Antibody variants against the LigA subunit domain of a Chloroflexota dioxygenase

A tryptophan on a helix, with its broad indole ring, is the most distinctive residue of this site. Around it lie charged, polar and aliphatic side chains, along with a largely hydrophobic tail. The target is an extradiol ring-cleavage dioxygenase LigAB LigA subunit domain-containing protein from Chloroflexota, and the binder is an antibody Fv.

Target sequence: MPTRGIDELVWMALTDSAFREQLLNGHRREVLASLSLTEMEQQAVMAVKADTLEDFAGALCRPAFSMVACL

Starting design: VH: QVQLVQSGAEVKKPGASVKVSCKAFGYTSTDYLLHWVRQAPGQGLEWVGWITPDGIITNYAQKFQGRVTMTRDTSISTAYMELSRLRSDDTAVYYCARSVFDYRSPRFFDYWGQGTMVTVSS VL: DIQMTQSPSSVSASVGDRVTIACRASQSIDSYLNWYQQRPGKAPQLLIYAASTLQSGVPSRFSGSGSGTDFTLTINSLQPEDFATYYCQQSRILRSTFGGGTKLEIK

Predicted starting complex, target first:
């Protein structure tokens, strides 16, 4: 099945607590370096302002980014 | 070898709470979500929610928000679902089920617990 | 949320018959459609995942097809053990939803 880089991002945040913490605590740019995001995807991810994974993922819940993010 | 074993049947009065357990055997739970699904007598399957392997993130169906709490005790490989303010239409069999979770996979429920009957009657 | 509509709600058939069960999603779920069999008094069991892939140990008389919104489960040459209730499930999003079920009964 086709997947998107944001799908992997959300999956890692659901299954890896250290990754999830860094994603939300100001180290987001660093953890994104290990993912194959397009420029548009990276801009969308970096623009999200959220304190929880649920709010973060909800901002990306759409076909253009990730349906895995529809928590 | 993979097995989910649930606690026994419960009979409750309206207004009470119930806590159902689900103990996992034969797999490493860090790669799987755990879901709860219920089935009223003679009715279909209704998804209740999921909980992450570390127990920190939960997601509940809208109709259960405010009444359900899912938790985990990872030291004994056991998950719990607590449903409060019970009413007669909560009478159902409650199942736990694991979701194969890999962002490249179809995320199906491959193993289910045997079910726990919860009866709510006055 | 993604609504799943299953039809028929019940079907009567004889051993040896071919039965087809339909499932429709309210929006595209690509191929994220799973089928479960539930015998009376038992937990559901996975039959088919990703619309058409048989789970290990499932007889080849079961098959699944479809993508997008319209999906079909087919049982060729029914056996006595196939009389059960069948459910479809979308897993496109983690907030999973099930069809209403199809009860397959002996005629």
């Amino acid at each position: 099945m086709p997947t998107r880089g944001i799908d992997e991002l959300v999956w890692m945040a659901l299954t890896d607590s250290a990754f999830r913490e860094q994603l939300l605590n100001g180290h987001r740019r660093e953890v994104l370096a290990s993912l194959s995001l397009t420029e548009m995807e990276q801009q969308a991810v970096m623009a999200v302002k959220a304190d929880t994974l649920e709010d973060f993922a909800g901002a990306l819940c759409r076909p253009a980014f990730s349906m895995v993010a529809c928590l | 070898q993979v097995q989910l074993v649930q606690s026994g049947a419960e009979v409750k009065k309206p207004g009470a709470s119930v806590k159902v357990s689900c103990k996992a055997f034969g797999y490493t739970s860090t790669d799987y979500l755990l879901h709860w699904v219920r089935q009223a007598p003679g009715q279909g399957l209704e998804w209740v929610g999921w909980i992450t392997p570390d127990g920190i993130i939960t997601n509940y169906a809208q109709k259960f928000q405010g009444r359900v709490t899912m938790t985990r005790d990872t030291s004994i490989s056991t998950a719990y679902m607590e449903l409060s303010r019970l009413r007669s239409d909560d009478t159902a069999v409650y199942y736990c089920a694991r979701s194969v979770f890999d962002y490249r996979s179809p995320r199906f429920f491959d193993y289910w617990g045997q079910g726990t009957m919860v009866t709510v009657s006055s | 949320d993604i609504q799943m509509t299953q039809s028929p709600s019940s079907v009567s058939a004889s051993v040896g018959d071919r039965v087809t069960i339909a499932c429709r999603a309210s929006q595209s779920i690509d191929s994220y459609l799973n089928w479960y069999q539930q015998r009376p008094g038992k937990a559901p069991q996975l039959l088919i995942y990703a619309a058409s892939t048989l789970q290990s140990g499932v007889p080849s008389r079961f098959s699944g097809s479809g993508s997008g919104t319209d999906f079909t489960l087919t049982i060729n040459s029914l056996q006595p053990e196939d009389f059960a209730t069948y459910y479809c499930q979308q897993s496109r999003i983690l907030r999973s939803t099930f069809g209403g079920g199809t009860k397959l009964e002996i005629k």

All structures and outcomes here are computed, by predicting each complex and assessing its interface, and none is measured. Binder residues carry the prefix VH or VL, and residues without one belong to the target. Numbering is sequential along each chain and follows no antibody scheme.

In the starting model, VH F101 rests against W11, L14 and T15, and VH Y103 against T3, D7, E8 and W11, while VH I57 meets R20. VL Y32 touches M1, and CDR-L3 lies along the tail at M67, C70 and L71. Each candidate is made from the best design so far, called the incumbent, and is compared with it.

Problem. What happens when VH Y103->Q replaces an aromatic ring in CDR-H3 with an amide?

Solution. The mutation is predicted to be severely damaging, and the starting design stays. The tyrosine spreads across T3, D7, E8 and W11, whereas the glutamine variant cannot be placed reliably on the target. A narrow, flexible amide probably cannot supply the flat surface that this pose needs beside the tryptophan.

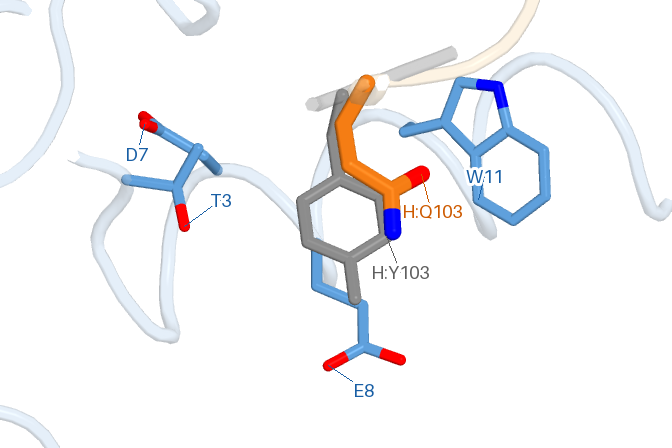
VH Y103->Q is laid onto the earlier design's pose, with the old side chain in gray, the new one in orange and target T3, D7, E8 and W11 in blue. In every panel, a dashed line is a polar contact in that particular model; the description keeps to bonds found in a majority of the models.

Problem. How does VH D31->G, which removes an acidic side chain from CDR-H1, fare?

Solution. It is a predicted gain and becomes the incumbent. Neither aspartate nor glycine keeps a consistent contact with the target, so contacts do not explain the result. Added backbone freedom or the removal of a negative charge may contribute.

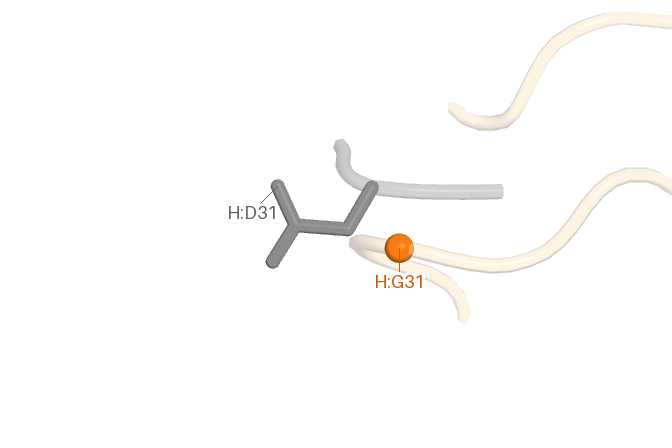
VH D31->G is shown with no target residue near enough to draw.

Problem. Can CDR-L3 take a positive charge through VL L94->K?

Solution. Binding is predicted to weaken sharply, so the leucine stays. It only grazes L14, V68, C70 and L71, yet with lysine the model finds no dependable binding arrangement. These neighbours are nonpolar, and a charge among them would probably shed water without finding a compensating partner.

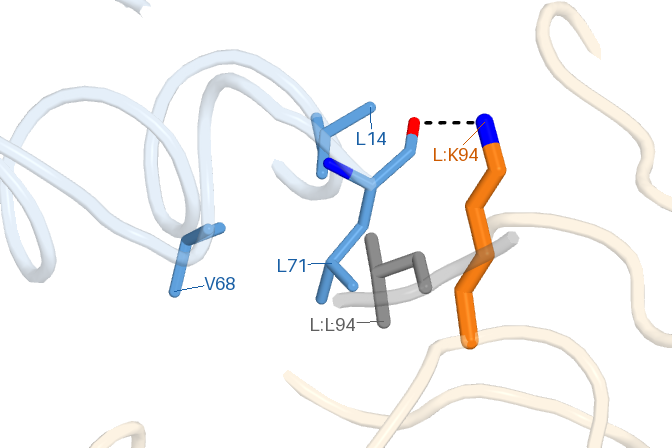
VL L94->K is shown with target L14, V68 and L71.

Problem. VH N59->D turns an amide in CDR-H2 into an acid of nearly the same shape. Does it matter?

Solution. It brings a large predicted loss and is dropped. The asparagine hydrogen-bonds to the backbone of L71, while the aspartate variant has no trustworthy pose. Aspartate cannot donate that kind of bond, and its charge may be repelled by nearby oxygens, since L71 ends the modelled chain.

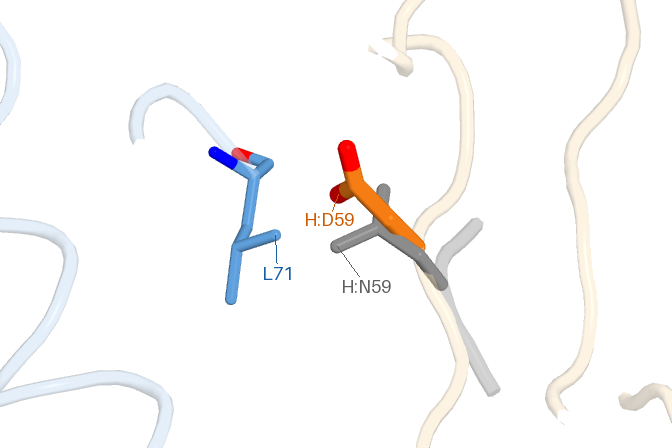
VH N59->D is shown with target L71.

Problem. What does arginine do in CDR-L3, in the candidate VL L94->R?

Solution. It is predicted to be highly damaging, and the incumbent holds. Leucine's light contact with L14, V68, C70 and L71 gives way to an uncertain placement of the whole antibody. Taken with the lysine result, this suggests that the hydrophobic patch rejects long, positively charged side chains.

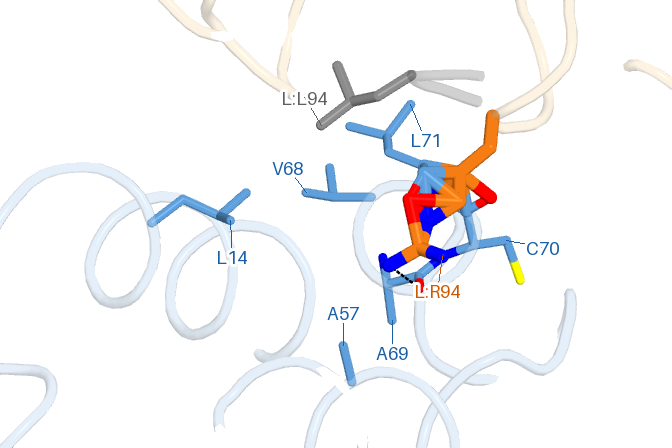
VL L94->R is shown with target L14, A57, V68, A69, C70 and L71.

Problem. What follows from VH S105->G, which removes a small polar side chain from CDR-H3?

Solution. This is predicted to strengthen binding greatly, and it joins VH D31->G in the incumbent. Neither serine nor glycine holds on to the target, but the pose shifts. VH T30 now leans on D16, and the backbone of VH G31 hydrogen-bonds to W11 and to the backbone of T15. In exchange, VH F101 gives up its backbone hydrogen bond to W11 and its packing with L14 and T15. Glycine plausibly permits a CDR-H3 conformation that lets CDR-H1 settle against the helix.

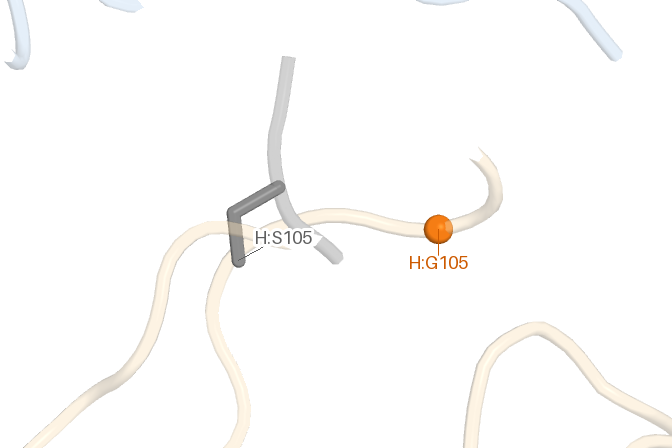
VH S105->G is shown with the old binder laid onto the new pose and no target residue near enough to draw.

Problem. What is the effect of shortening a CDR-H2 side chain with VH I57->A?

Solution. The result is a predicted loss, and isoleucine is kept. In the shifted pose it nestles against L14, L53 and E54, where alanine makes no lasting contact. Neighbouring VH I56 picks up R20, but that apparently does not repay the lost packing.

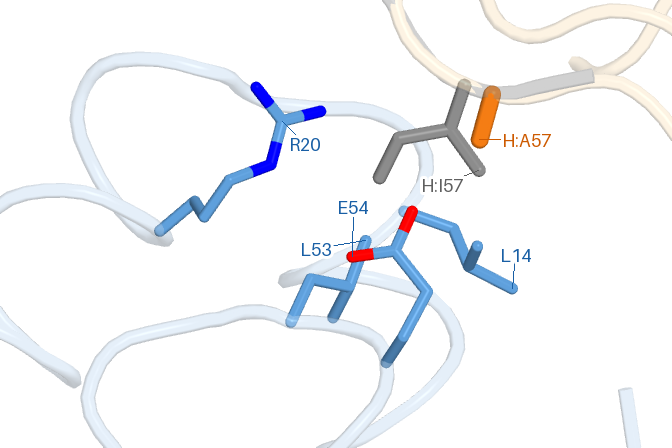
VH I57->A is shown with target L14, R20, L53 and E54.

Problem. How does CDR-H1 respond to a small hydroxyl side chain, introduced by VH L33->S?

Solution. Predicted binding weakens greatly, and the candidate is set aside. Leucine sits against W11 and T15, and with serine no convincing complex emerges. Serine is probably too short and too polar to cover the indole and the threonine methyl group.

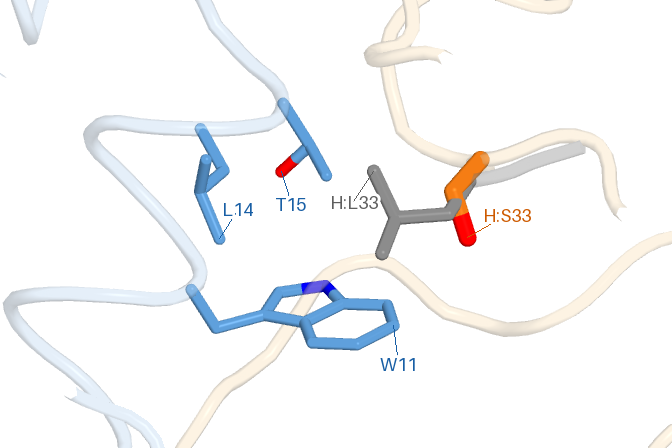
VH L33->S is laid onto the earlier design's pose, with target W11, L14 and T15.

Problem. And what of a large aromatic side chain there, VH L33->W?

Solution. This too is a large predicted loss, leaving the incumbent unchanged. In place of leucine's fit against W11 and T15, the model offers no reliable pose. Hydrophobic character alone seems insufficient, and the rigid double ring may crowd a space that leucine fills.

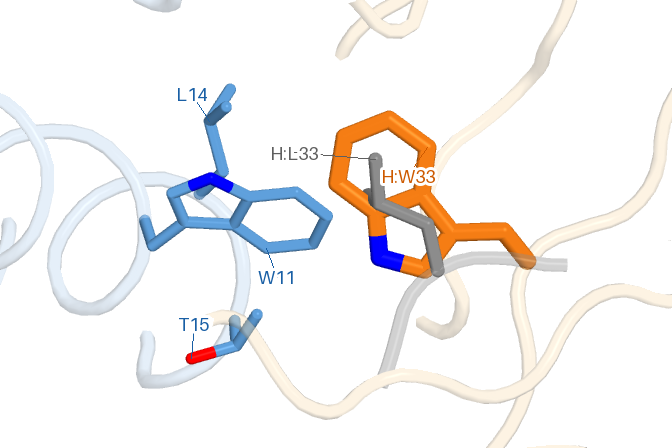
VH L33->W is shown with target W11, L14 and T15.

Problem. VH R104->W trades a charge in CDR-H3 for an indole. Which way does the prediction move?

Solution. It hardly moves: the mutation is predicted to be tolerated, and is not carried forward. Arginine only brushes M1 and T3, while tryptophan lies against R4. The new contact brings no clear benefit, which suggests that this position is peripheral.

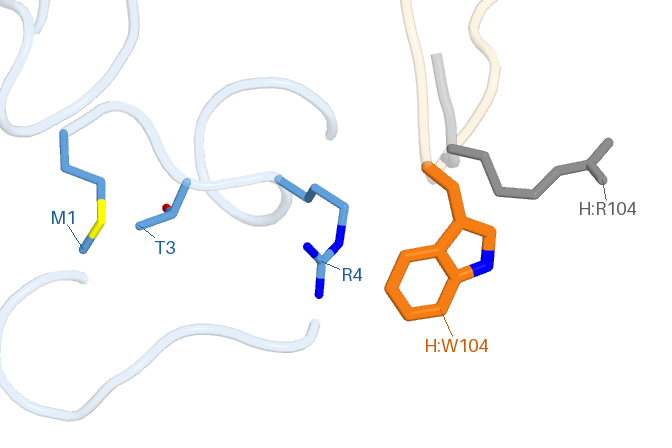
VH R104->W is shown with target M1, T3 and R4.

Problem. What comes of VL R92->T, which puts a short, neutral residue into CDR-L3?

Solution. Predicted binding is essentially unchanged, and the incumbent keeps its arginine. Both side chains rest against M67. That contact apparently needs neither length nor positive charge, perhaps because a little nonpolar surface is enough for methionine.

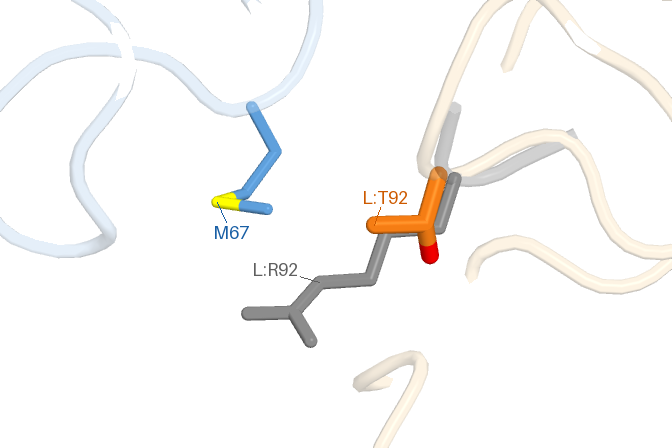
VL R92->T is shown with target M67.

Problem. How does another glycine in CDR-H1, VH L33->G, perform?

Solution. It is predicted to be very damaging and is discarded. Glycine has no side chain to replace leucine against W11 and T15, and the antibody's position becomes uncertain. With serine, tryptophan and glycine all faring badly, the likely requirement is a nonpolar side chain of about leucine's size.

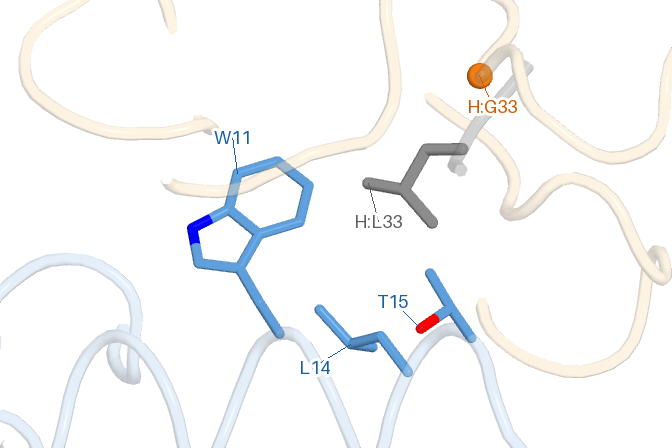
VH L33->G is shown with target W11, L14 and T15.

Problem. What happens when VH F101->S takes a phenyl ring out of CDR-H3?

Solution. The change is predicted to be tolerated, though it does not displace the incumbent. Phenylalanine spans T3, D7, E8 and W11, whereas serine reaches only W11, and the hydrogen bond from VH N59 to L71 also disappears. The contacts do not explain why this costs so little. The result does hint that VH N59->D suffers more from its charge than from a missing bond, although that candidate predates the shift in pose.

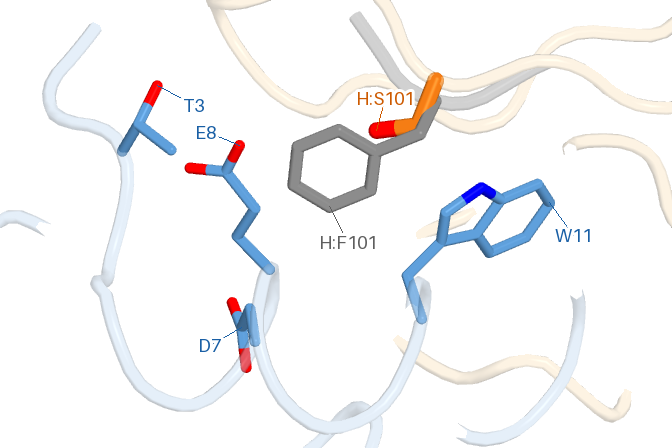
VH F101->S is shown with target T3, D7, E8 and W11.

Problem. VH P106->K exchanges a rigid CDR-H3 residue for a flexible, charged one. What is the result?

Solution. It is predicted to be advantageous and enters the incumbent. Neither proline nor lysine engages the target steadily, but VH F101 gains packing against R4. The benefit is probably indirect, with release of the proline constraint letting the loop adjust.

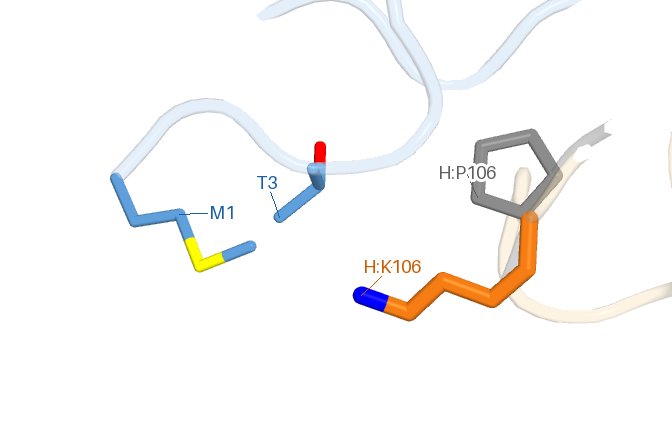
VH P106->K is shown with target M1 and T3.

Problem. What does reversing a charge in CDR-L3 with VL R95->E do?

Solution. It is predicted to weaken binding drastically, so arginine remains. The arginine makes only glancing contact with L71, yet the glutamate variant finds no credible pose. So faint a contact cannot explain the loss alone. As with VH N59->D, an acid may be repelled near the target's carboxyl terminus.

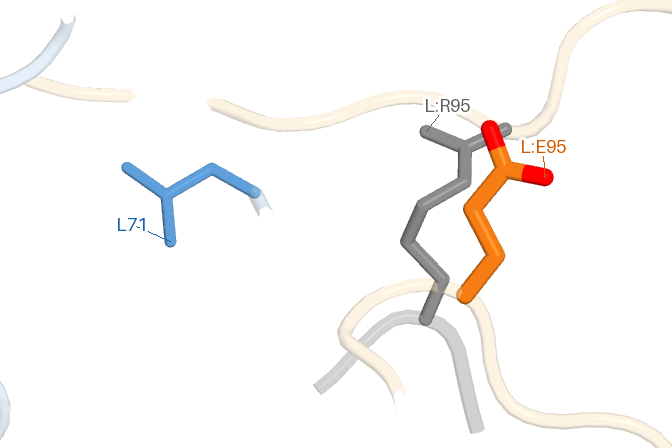
VL R95->E is laid onto the earlier design's pose, with target L71.

Problem. How does the design fare when VH R107->P places a proline in CDR-H3?

Solution. The mutation is a predicted loss and is not kept. Arginine forms a salt bridge with D7 and lies against W11, and proline preserves only the latter contact. VL Y32 gains a hydrogen bond to D7, but VH I57 leaves L14, and R4 loses both its packing with VH F101 and its backbone hydrogen bond with VH Y103. The missing charge pair and a stiffer loop may both contribute.

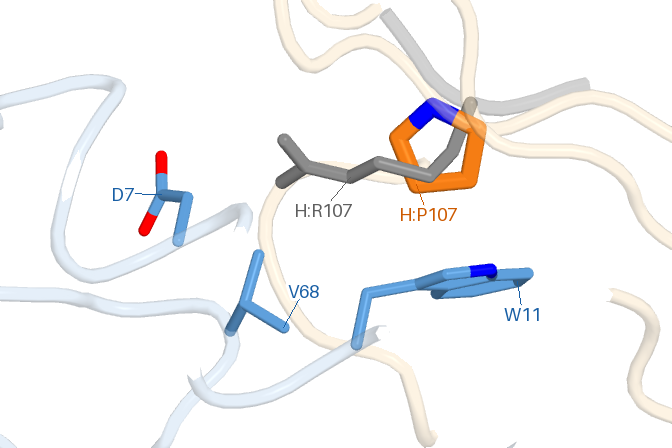
VH R107->P is shown with target D7, W11 and V68.

Problem. What is the effect of adding a small side chain to CDR-H1 through VH G31->S?

Solution. It is predicted to be damaging, so glycine stays. Serine retains the backbone hydrogen bond to W11 but loses the one to the backbone of T15, and VH T30 parts from D16. VH F101 trades R4 and E8 for T3 and V68, while VH Y103 gains a main-chain hydrogen bond with T3. Glycine outranks both aspartate and serine here, perhaps because a side chain restricts the shapes this loop can take.

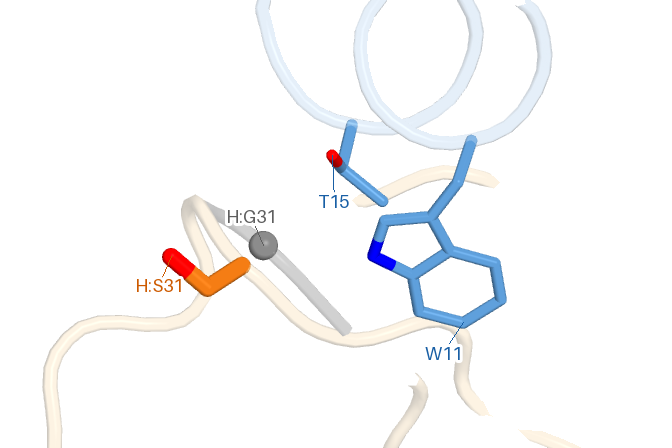
VH G31->S is shown with target W11 and T15.

The best design overall carries VH D31->G, VH S105->G and VH P106->K. It shows a large predicted gain over the start, and its interface is modelled with confidence.

Final design: VH: QVQLVQSGAEVKKPGASVKVSCKAFGYTSTGYLLHWVRQAPGQGLEWVGWITPDGIITNYAQKFQGRVTMTRDTSISTAYMELSRLRSDDTAVYYCARSVFDYRGKRFFDYWGQGTMVTVSS VL: DIQMTQSPSSVSASVGDRVTIACRASQSIDSYLNWYQQRPGKAPQLLIYAASTLQSGVPSRFSGSGSGTDFTLTINSLQPEDFATYYCQQSRILRSTFGGGTKLEIK

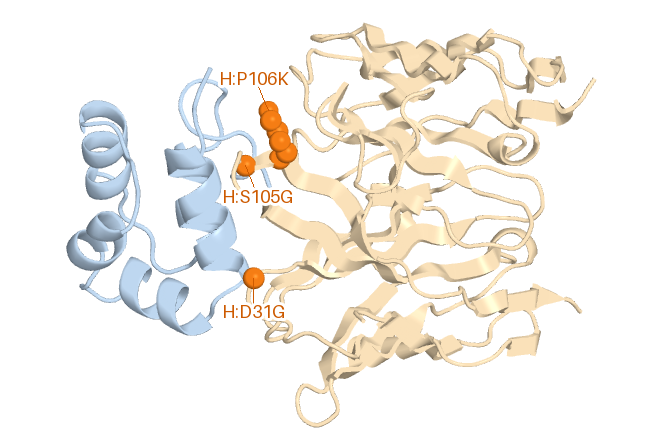
The whole final complex is shown with the target in pale blue, the binder in pale orange and the side chains that differ from the start as orange spheres.

The predictions favor a binder that surrounds W11, here with VH L33, VH F101, VH R107, VL L94 and the backbone of VH G31. Medium-sized aliphatic side chains are preferred at VH L33, at VL L94, and at VH I57, which covers L14, L53 and E54. VH R107 supplies a positive partner for D7. Tyrosine is favored over glutamine at VH 103, at least in the starting pose. Other contacts, untested by mutation, include a salt bridge from VH D54 to R20 and packing of VH W50 against L14 and L71.

Loop freedom also appears to matter, since the predictions favor glycine at VH 31 and VH 105, and lysine over proline at VH 106. VH 101, VH 104 and VL 92 each accept a quite different side chain. The changes to avoid are shrinking or greatly enlarging VH L33, trimming VH I57, placing proline at VH 107, bringing positive charge to VL 94, and putting acids near the target's tail at VH 59 or VL 95.